Binding beside an exposed phenylalanine on a DUF4286 protein

A phenylalanine stood out from the sheet of our target, a DUF4286 domain-containing protein, offering its ring to a 90-residue minibinder. Every structure and outcome here was computed, and nothing was measured.

Target sequence: MILYNVTVNVESGVLEDWLNWMKSHHIPEIMSTGCFEEYKILRLINEDPEAQGQTFAVQYYAKSMGLVNDYLQNHAPAIAQKHIQRYMNRCVSFRTVLEEI

Starting binder: QPLSERRYRFLGLLQITVATKDEIHDIEHEAGDPDTKVESKNPRLERAIYRFLRKFDEYSAEFASGKIGTDNEFIKLLGKLAAEIFAAMQ

Folding the sequences together gives this model.
């Protein structure tokens, strides 16, 4: 199983809106591409109390690297831009790929 | 849900997206690439992104040497570095 991991630091002031939009719109759109079998959303606990945002991992599981590449080439540009436009100056995101062993 | 203790091999691809009202940074970085460039009118933001890239490279090298990380350790590292970049945006 290939893990497409998106780490997001979200400004505290938009957190409720971000979680609602992620669950009701953004994650469903990503899942609808057919590239991923399942997802998980995890919140990092015990963060630095002086942090200005909160960290989440949104994890998408694909059967192959070919499916991740299909998502990145054919779907991600349009889908990711919606998140960028909605949360400009409110979020930082990182995308990494891991293989479950 | 708590962080998982699952074991992963890191495949080395990293993409960073930092969007401020003045600049959008969408940076692709392969582990160990010395030529990844970041230019920002905000020097604190630029330094924070370069620090992230260096720490990412160190972490990736541990996997290349045969170390097996957990997603808990990985998420904690990325979370700390993400918070540093976010603070530099302010």
């Amino acid at each position: 199983m290939i893990l497409y991991n998106v780490t997001v630091n979200v400004e505290s002031g938009v957190l409720e809106d971000w979680l609602n939009w992620m669950k009701s719109h953004h994650i469903p759109e990503i899942m609808s591409t057919g590239c991923f079998e399942e997802y998980k959303i995890l919140r990092l606990i015990n963060e630095d109390p002086e942090a200005q945002g909160q960290t989440f991992a949104v994890q998408y599981y694909a059967k192959s690297m070919g499916l991740v590449n299909d998502y990145l080439q054919n779907h991600a540009p349009a889908i990711a831009q919606k998140h960028i436009q909605r949360y400009m100056n409110r979020c930082v995101s990182f995308r990494t790929v891991l293989e479950e062993i | 849900q708590p962080l998982s203790e699952r074991r992963y091999r890191f495949l080395g691809l990293l993409q960073i997206t930092v969007a401020t009202k003045d600049e959008i940074h969408d940076i692709e970085h392969e582990a160990g690439d010395p030529d990844t460039k970041v230019e920002s009118k905000n020097p604190r933001l630029e330094r924070a992104i370069y620090r992230f890239l260096r720490k990412f490279d160190e972490y990736s090298a541990e996997f290349a040497s045969g170390k097996i990380g957990t997603d808990n350790e990985f998420i904690k590292l990325l979370g700390k570095l993400a918070a540093e970049i976010f603070a530099a945006m302010q």

The binder paired its backbone with the target strand bearing Phe94, while its helices covered that ring and nearby target residues Val92, Thr96 and Leu98. Each mutant was built on, and compared with, the best binder so far, the incumbent.

Mutant 1. With Q15M, T17S, V18S and I68T, predicted binding weakened sharply. On the binder's second strand, Gln15 and Thr17 had paired with target Arg95 and Ser93. Serine favors strands less than threonine or valine, which may have loosened the pairing, but no reliable complex emerged to inspect.

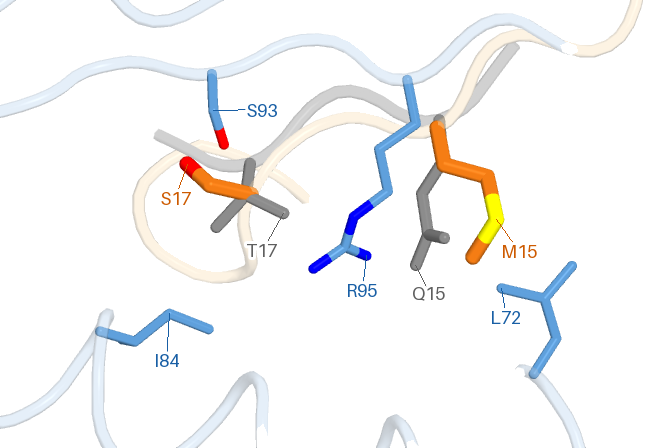
T17S and Q15M near target Ile84, Ser93 and Arg95, with old side chains gray, new ones orange and target residues blue. These views use one predicted model apiece and draw its polar contacts as dashes; the description keeps to bonds found in a majority of the models.

Mutant 2. A note on R7I, L13G, Q15M and F74R: predicted binding went far down, leaving no dependable placement. Binder Leu13 had rested on target Val97, and helical Phe74 on target Thr96 and Leu98. Glycine and arginine were plausibly poor substitutes for that nonpolar cover.

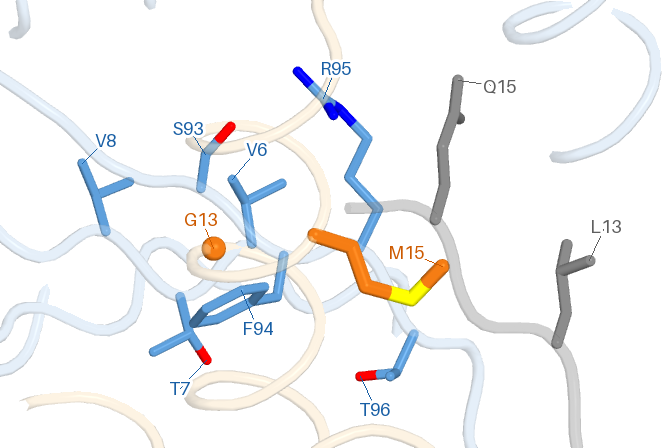
Q15M and L13G, laid onto the earlier pose, near target Phe94, Arg95 and Thr96.

Mutant 3. Carrying F10L and I16L, the modelled complex appeared far more stable than the incumbent. In the binder's strands, Leu10 kept target Thr96 but let go of Leu98, while Leu16 met target Phe94 as isoleucine had. These contacts did not explain the gain. Both swaps were carried forward.

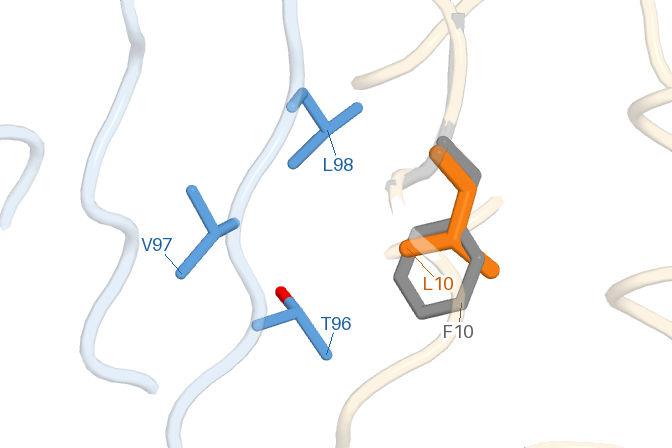
F10L beside target Thr96, Val97 and Leu98.

Mutant 4. With L11I and I24Y, predicted binding held about steady. Binder loop residue 11 kept its backbone bond to target Val97, while third-strand residue 24 traded target Met88 for Ile84, perhaps an even exchange of nonpolar partners. The incumbent stayed.

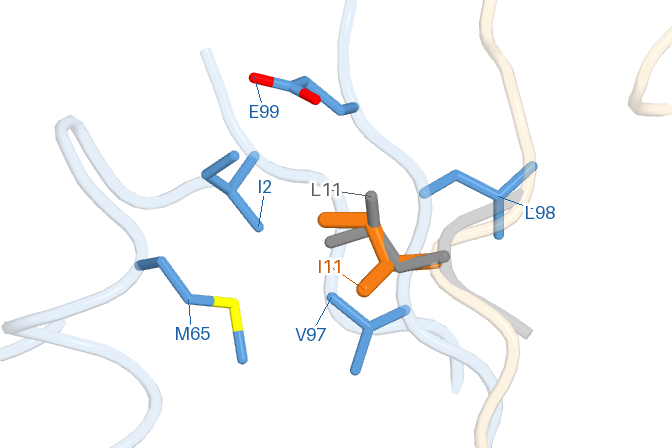
L11I beside target Val97, Leu98 and Glu99.

Mutant 5. For R9N, Q15Y, I75L and A87Y, expected binding went down steeply, with no credible docking. The binder's first-strand Arg9 had formed a salt bridge with target Glu99, and helical Ile75 had touched target Asn5 and Thr7. Losing the charge was one possible cause.

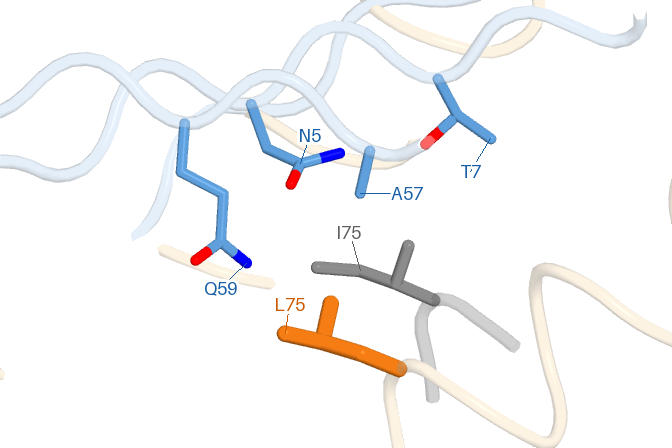
I75L, laid onto the earlier pose, near target Asn5 and Thr7.

Mutant 6. Carrying L78F and Q90L, the predicted complex appeared much less stable, its arrangement uncertain. Leu78, on the binder's second helix, had sat against target Phe94, whereas terminal Gln90 only grazed target Gln52 and Asn89. A bulkier ring may have crowded the target's own.

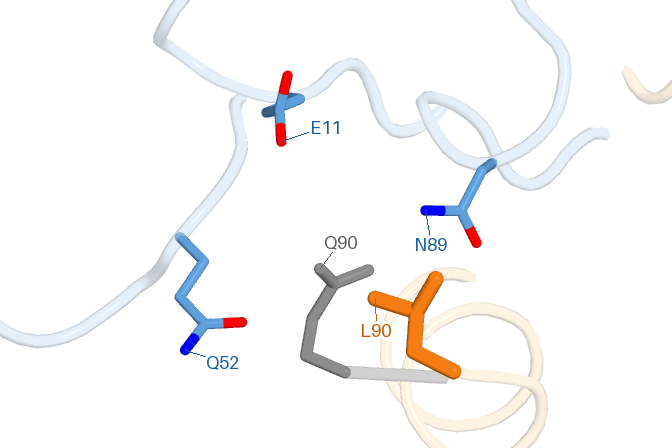
Q90L, laid onto the earlier pose, near target Glu11, Gln52 and Asn89.

Mutant 7. With K21Y alone, predicted binding weakened drastically, and the binder found no convincing position. Its loop residue Lys21 had leaned on target Asn89. That spot seemingly suited a flexible, charged chain better than a rigid ring.

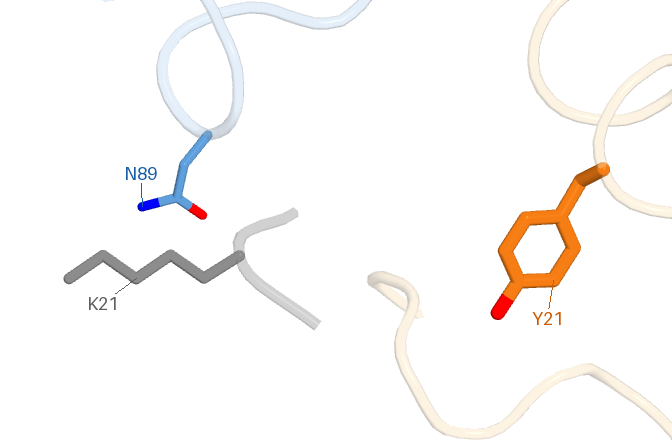
K21Y, laid onto the earlier pose, beside target Asn89.

Mutant 8. A note on R9V and A83I: computed binding fell heavily, without a trustworthy structure. Valine could not reproduce binder Arg9's salt bridge to target Glu99. However, isoleucine also added bulk where helical Ala83 had skimmed target Asn9, so either swap could have mattered.

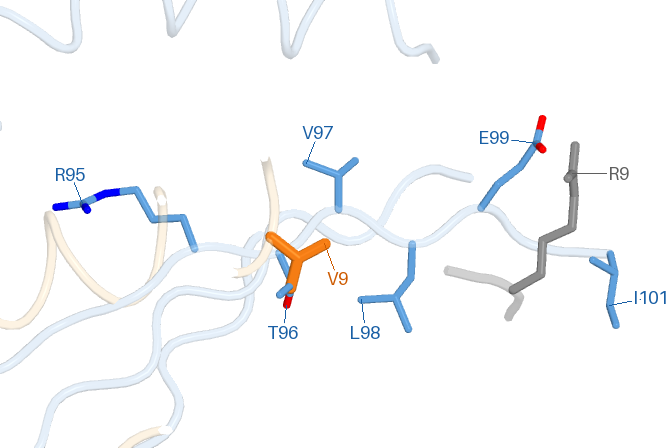
R9V, laid onto the earlier pose, near target Glu99 and Ile101.

Mutant 9. Carrying R7K and Q15G, the modelled complex appeared far less stable and had no settled geometry. Binder Arg7 and Gln15 had made backbone bonds to target Ile101 and Arg95. Lysine preserved the charge, making glycine's flexibility in a paired strand the likelier culprit.

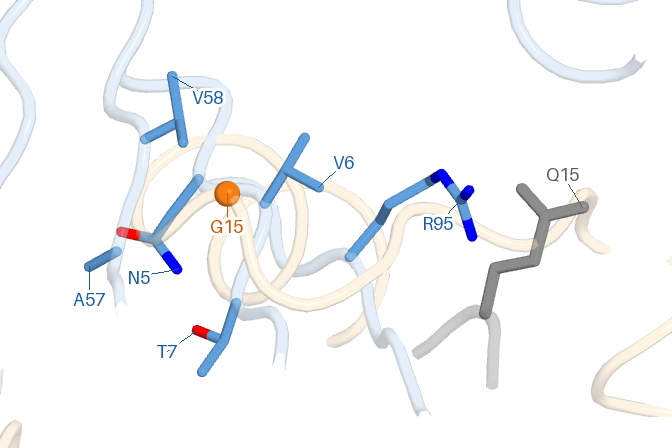
Q15G, laid onto the earlier pose, near target Thr7 and Arg95.

Mutant 10. With L11M, L78D, A87G and M89W, predicted binding weakened severely, and no clear fit remained. Aspartate put a charge where binder Leu78 had covered target Phe94, and glycine could have softened the second helix. Neither effect was isolated.

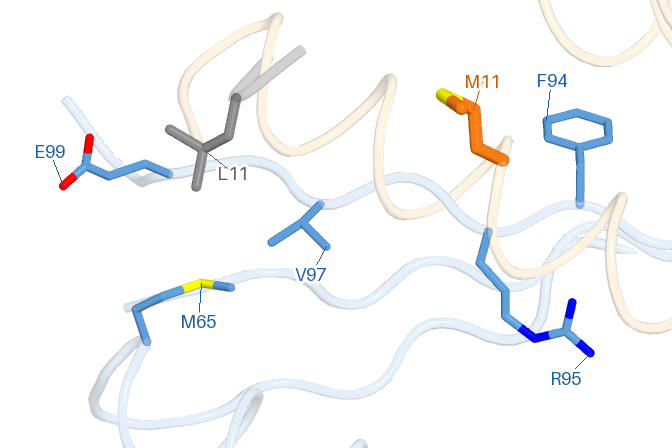
L11M, laid onto the earlier pose, near target Val97 and Glu99.

Mutant 11. For L14Y and G79T, expected binding went far down, leaving the placement unresolved. The binder's strand residue Leu14 had pressed on target Phe94, and its helical Gly79 had brushed the same ring. Larger side chains may have lacked room there.

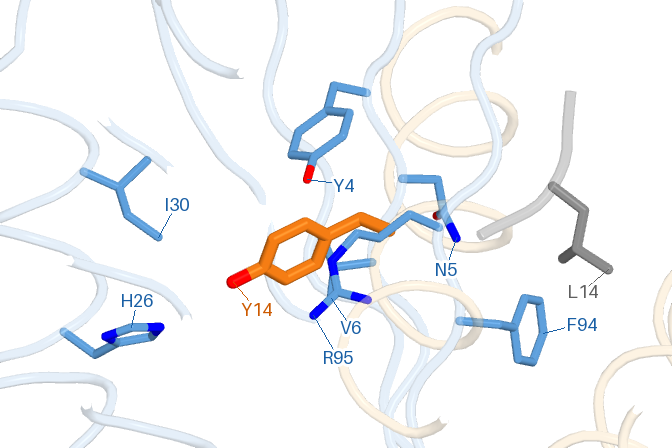
L14Y, laid onto the earlier pose, near target Phe94 and Arg95.

Mutant 12. Carrying D71L, K76F, A82P and I85R, all in the second helix, the predicted complex appeared much less stable. Binder Ile85 had covered target Val92, whereas arginine found no lasting partner. Binder Pro82 still met target Val92 and Phe94, but proline may have strained the helix.

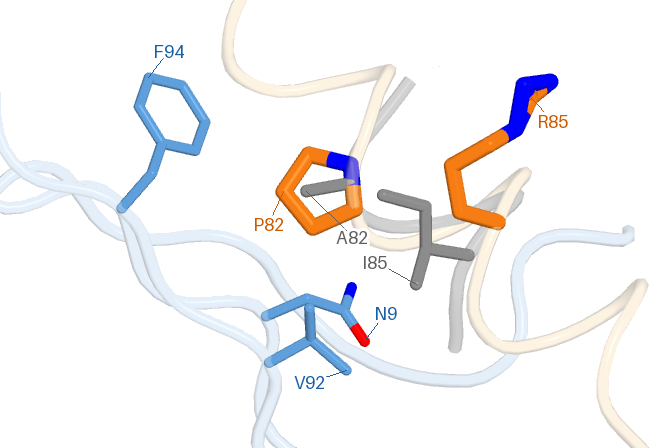
A82P and I85R near target Asn9, Val92 and Phe94.

Mutant 13. With D71A, predicted binding improved. The binder's helical Asp71 had lain at the fringe of target Leu3 and Leu98, and alanine just grazed the latter. Removing a charge beside these leucines may have eased their burial. A hydrogen bond to target Arg95 also shifted from binder Thr17 to Gln15. This mutant became the incumbent.

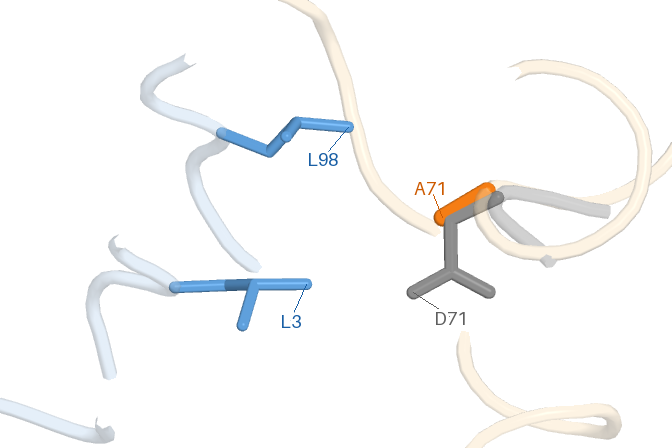
D71A beside target Leu3 and Leu98.

Mutant 14. A note on G79N and A82M: computed binding went down. Binder Asn79 gained a hydrogen bond to target Thr55, and Met82 spread beyond target Phe94 to its neighbors. Yet binder Leu16 lost that ring, suggesting that the added bulk displaced existing packing.

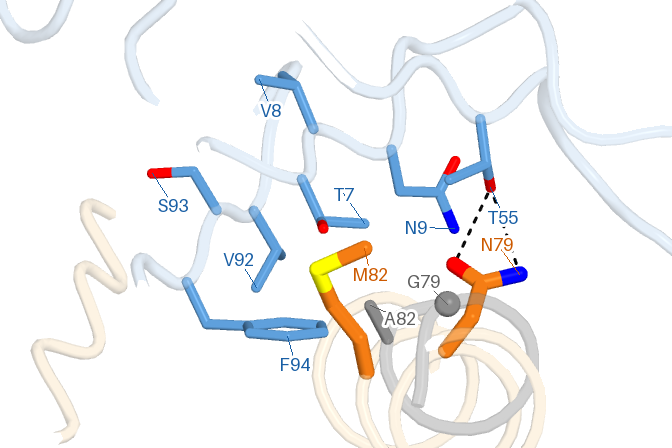
A82M and G79N near target Thr7, Thr55, Val92 and Phe94.

Mutant 15. Carrying Y8F, T17S, K21P and F86L, the modelled complex appeared far less stable. Binder Phe8 kept tyrosine's partners, and Leu86 still reached target Val92, but Ser17 lost target Ile84. Binder Pro21 and Ala19 both lacked the earlier hydrogen bonds to target Asn89, again suggesting a sensitive loop.

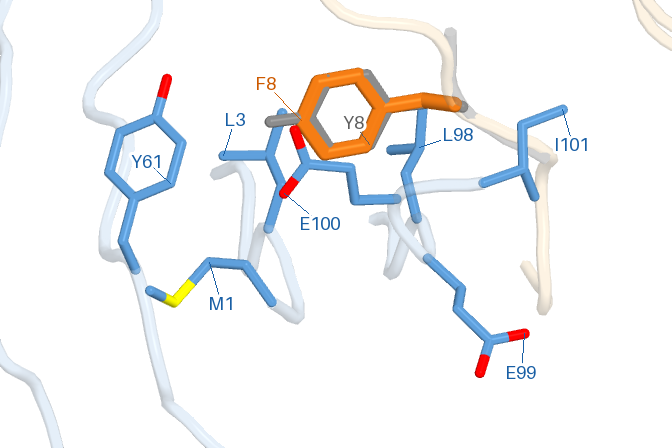
Y8F among target Leu3, Leu98, Glu99 and Glu100.

Mutant 16. With R7P, R9K, L10P and D26L, predicted binding improved. Binder Pro7 kept the backbone bond to target Ile101, and Lys9 the salt bridge to target Glu99. Binder Pro10 gave up target Thr96, while Leu26 brushed target Ile84, unlike the aspartate before it. The binder's N-terminal loop newly reached target Met1, Glu38 and Lys40. The prolines may have preorganized that end, though no swap was tested alone. All four were kept.

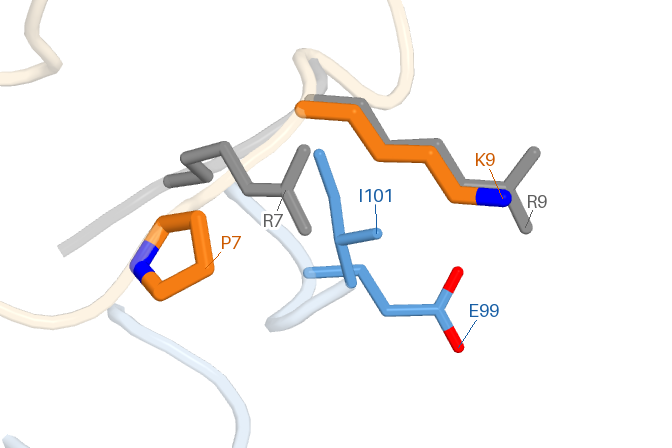
R9K and R7P beside target Glu99 and Ile101.

That mutant ranked best overall, with predicted binding far better than the start, from which it differed by R7P, R9K, F10P, I16L, D26L and D71A.

Final binder: QPLSERPYKPLGLLQLTVATKDEIHLIEHEAGDPDTKVESKNPRLERAIYRFLRKFDEYSAEFASGKIGTANEFIKLLGKLAAEIFAAMQ

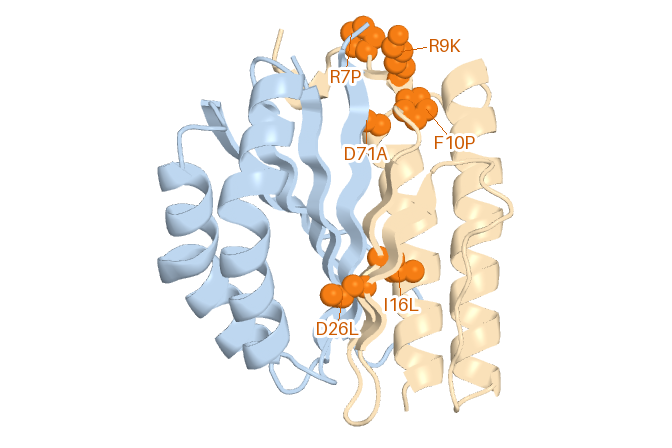
The whole final complex, with the target pale blue, the binder pale orange and side chains that differ from the start as orange spheres.

So what did this target want? The predictions favored backbone pairing from target Asn89 to Ile101, supplied by binder positions 7, 9, 11, 15, 17 and 19. They favored a positive side chain at 9 facing target Glu99, lysine at 21 beside target Asn89, and alanine over aspartate at 71. Nonpolar cover completed the interface: binder Leu14, Phe52, Leu78 and Ala82 on target Phe94, Ile85 and Phe86 on target Val92, and Tyr8 and Phe74 on target Leu98.

The predictions disfavored tyrosine at 21 and, less certainly because those swaps came in groups, glycine or serine in the second strand, extra bulk at 14, 78, 79 or 82, and charges at 74, 78 or 85.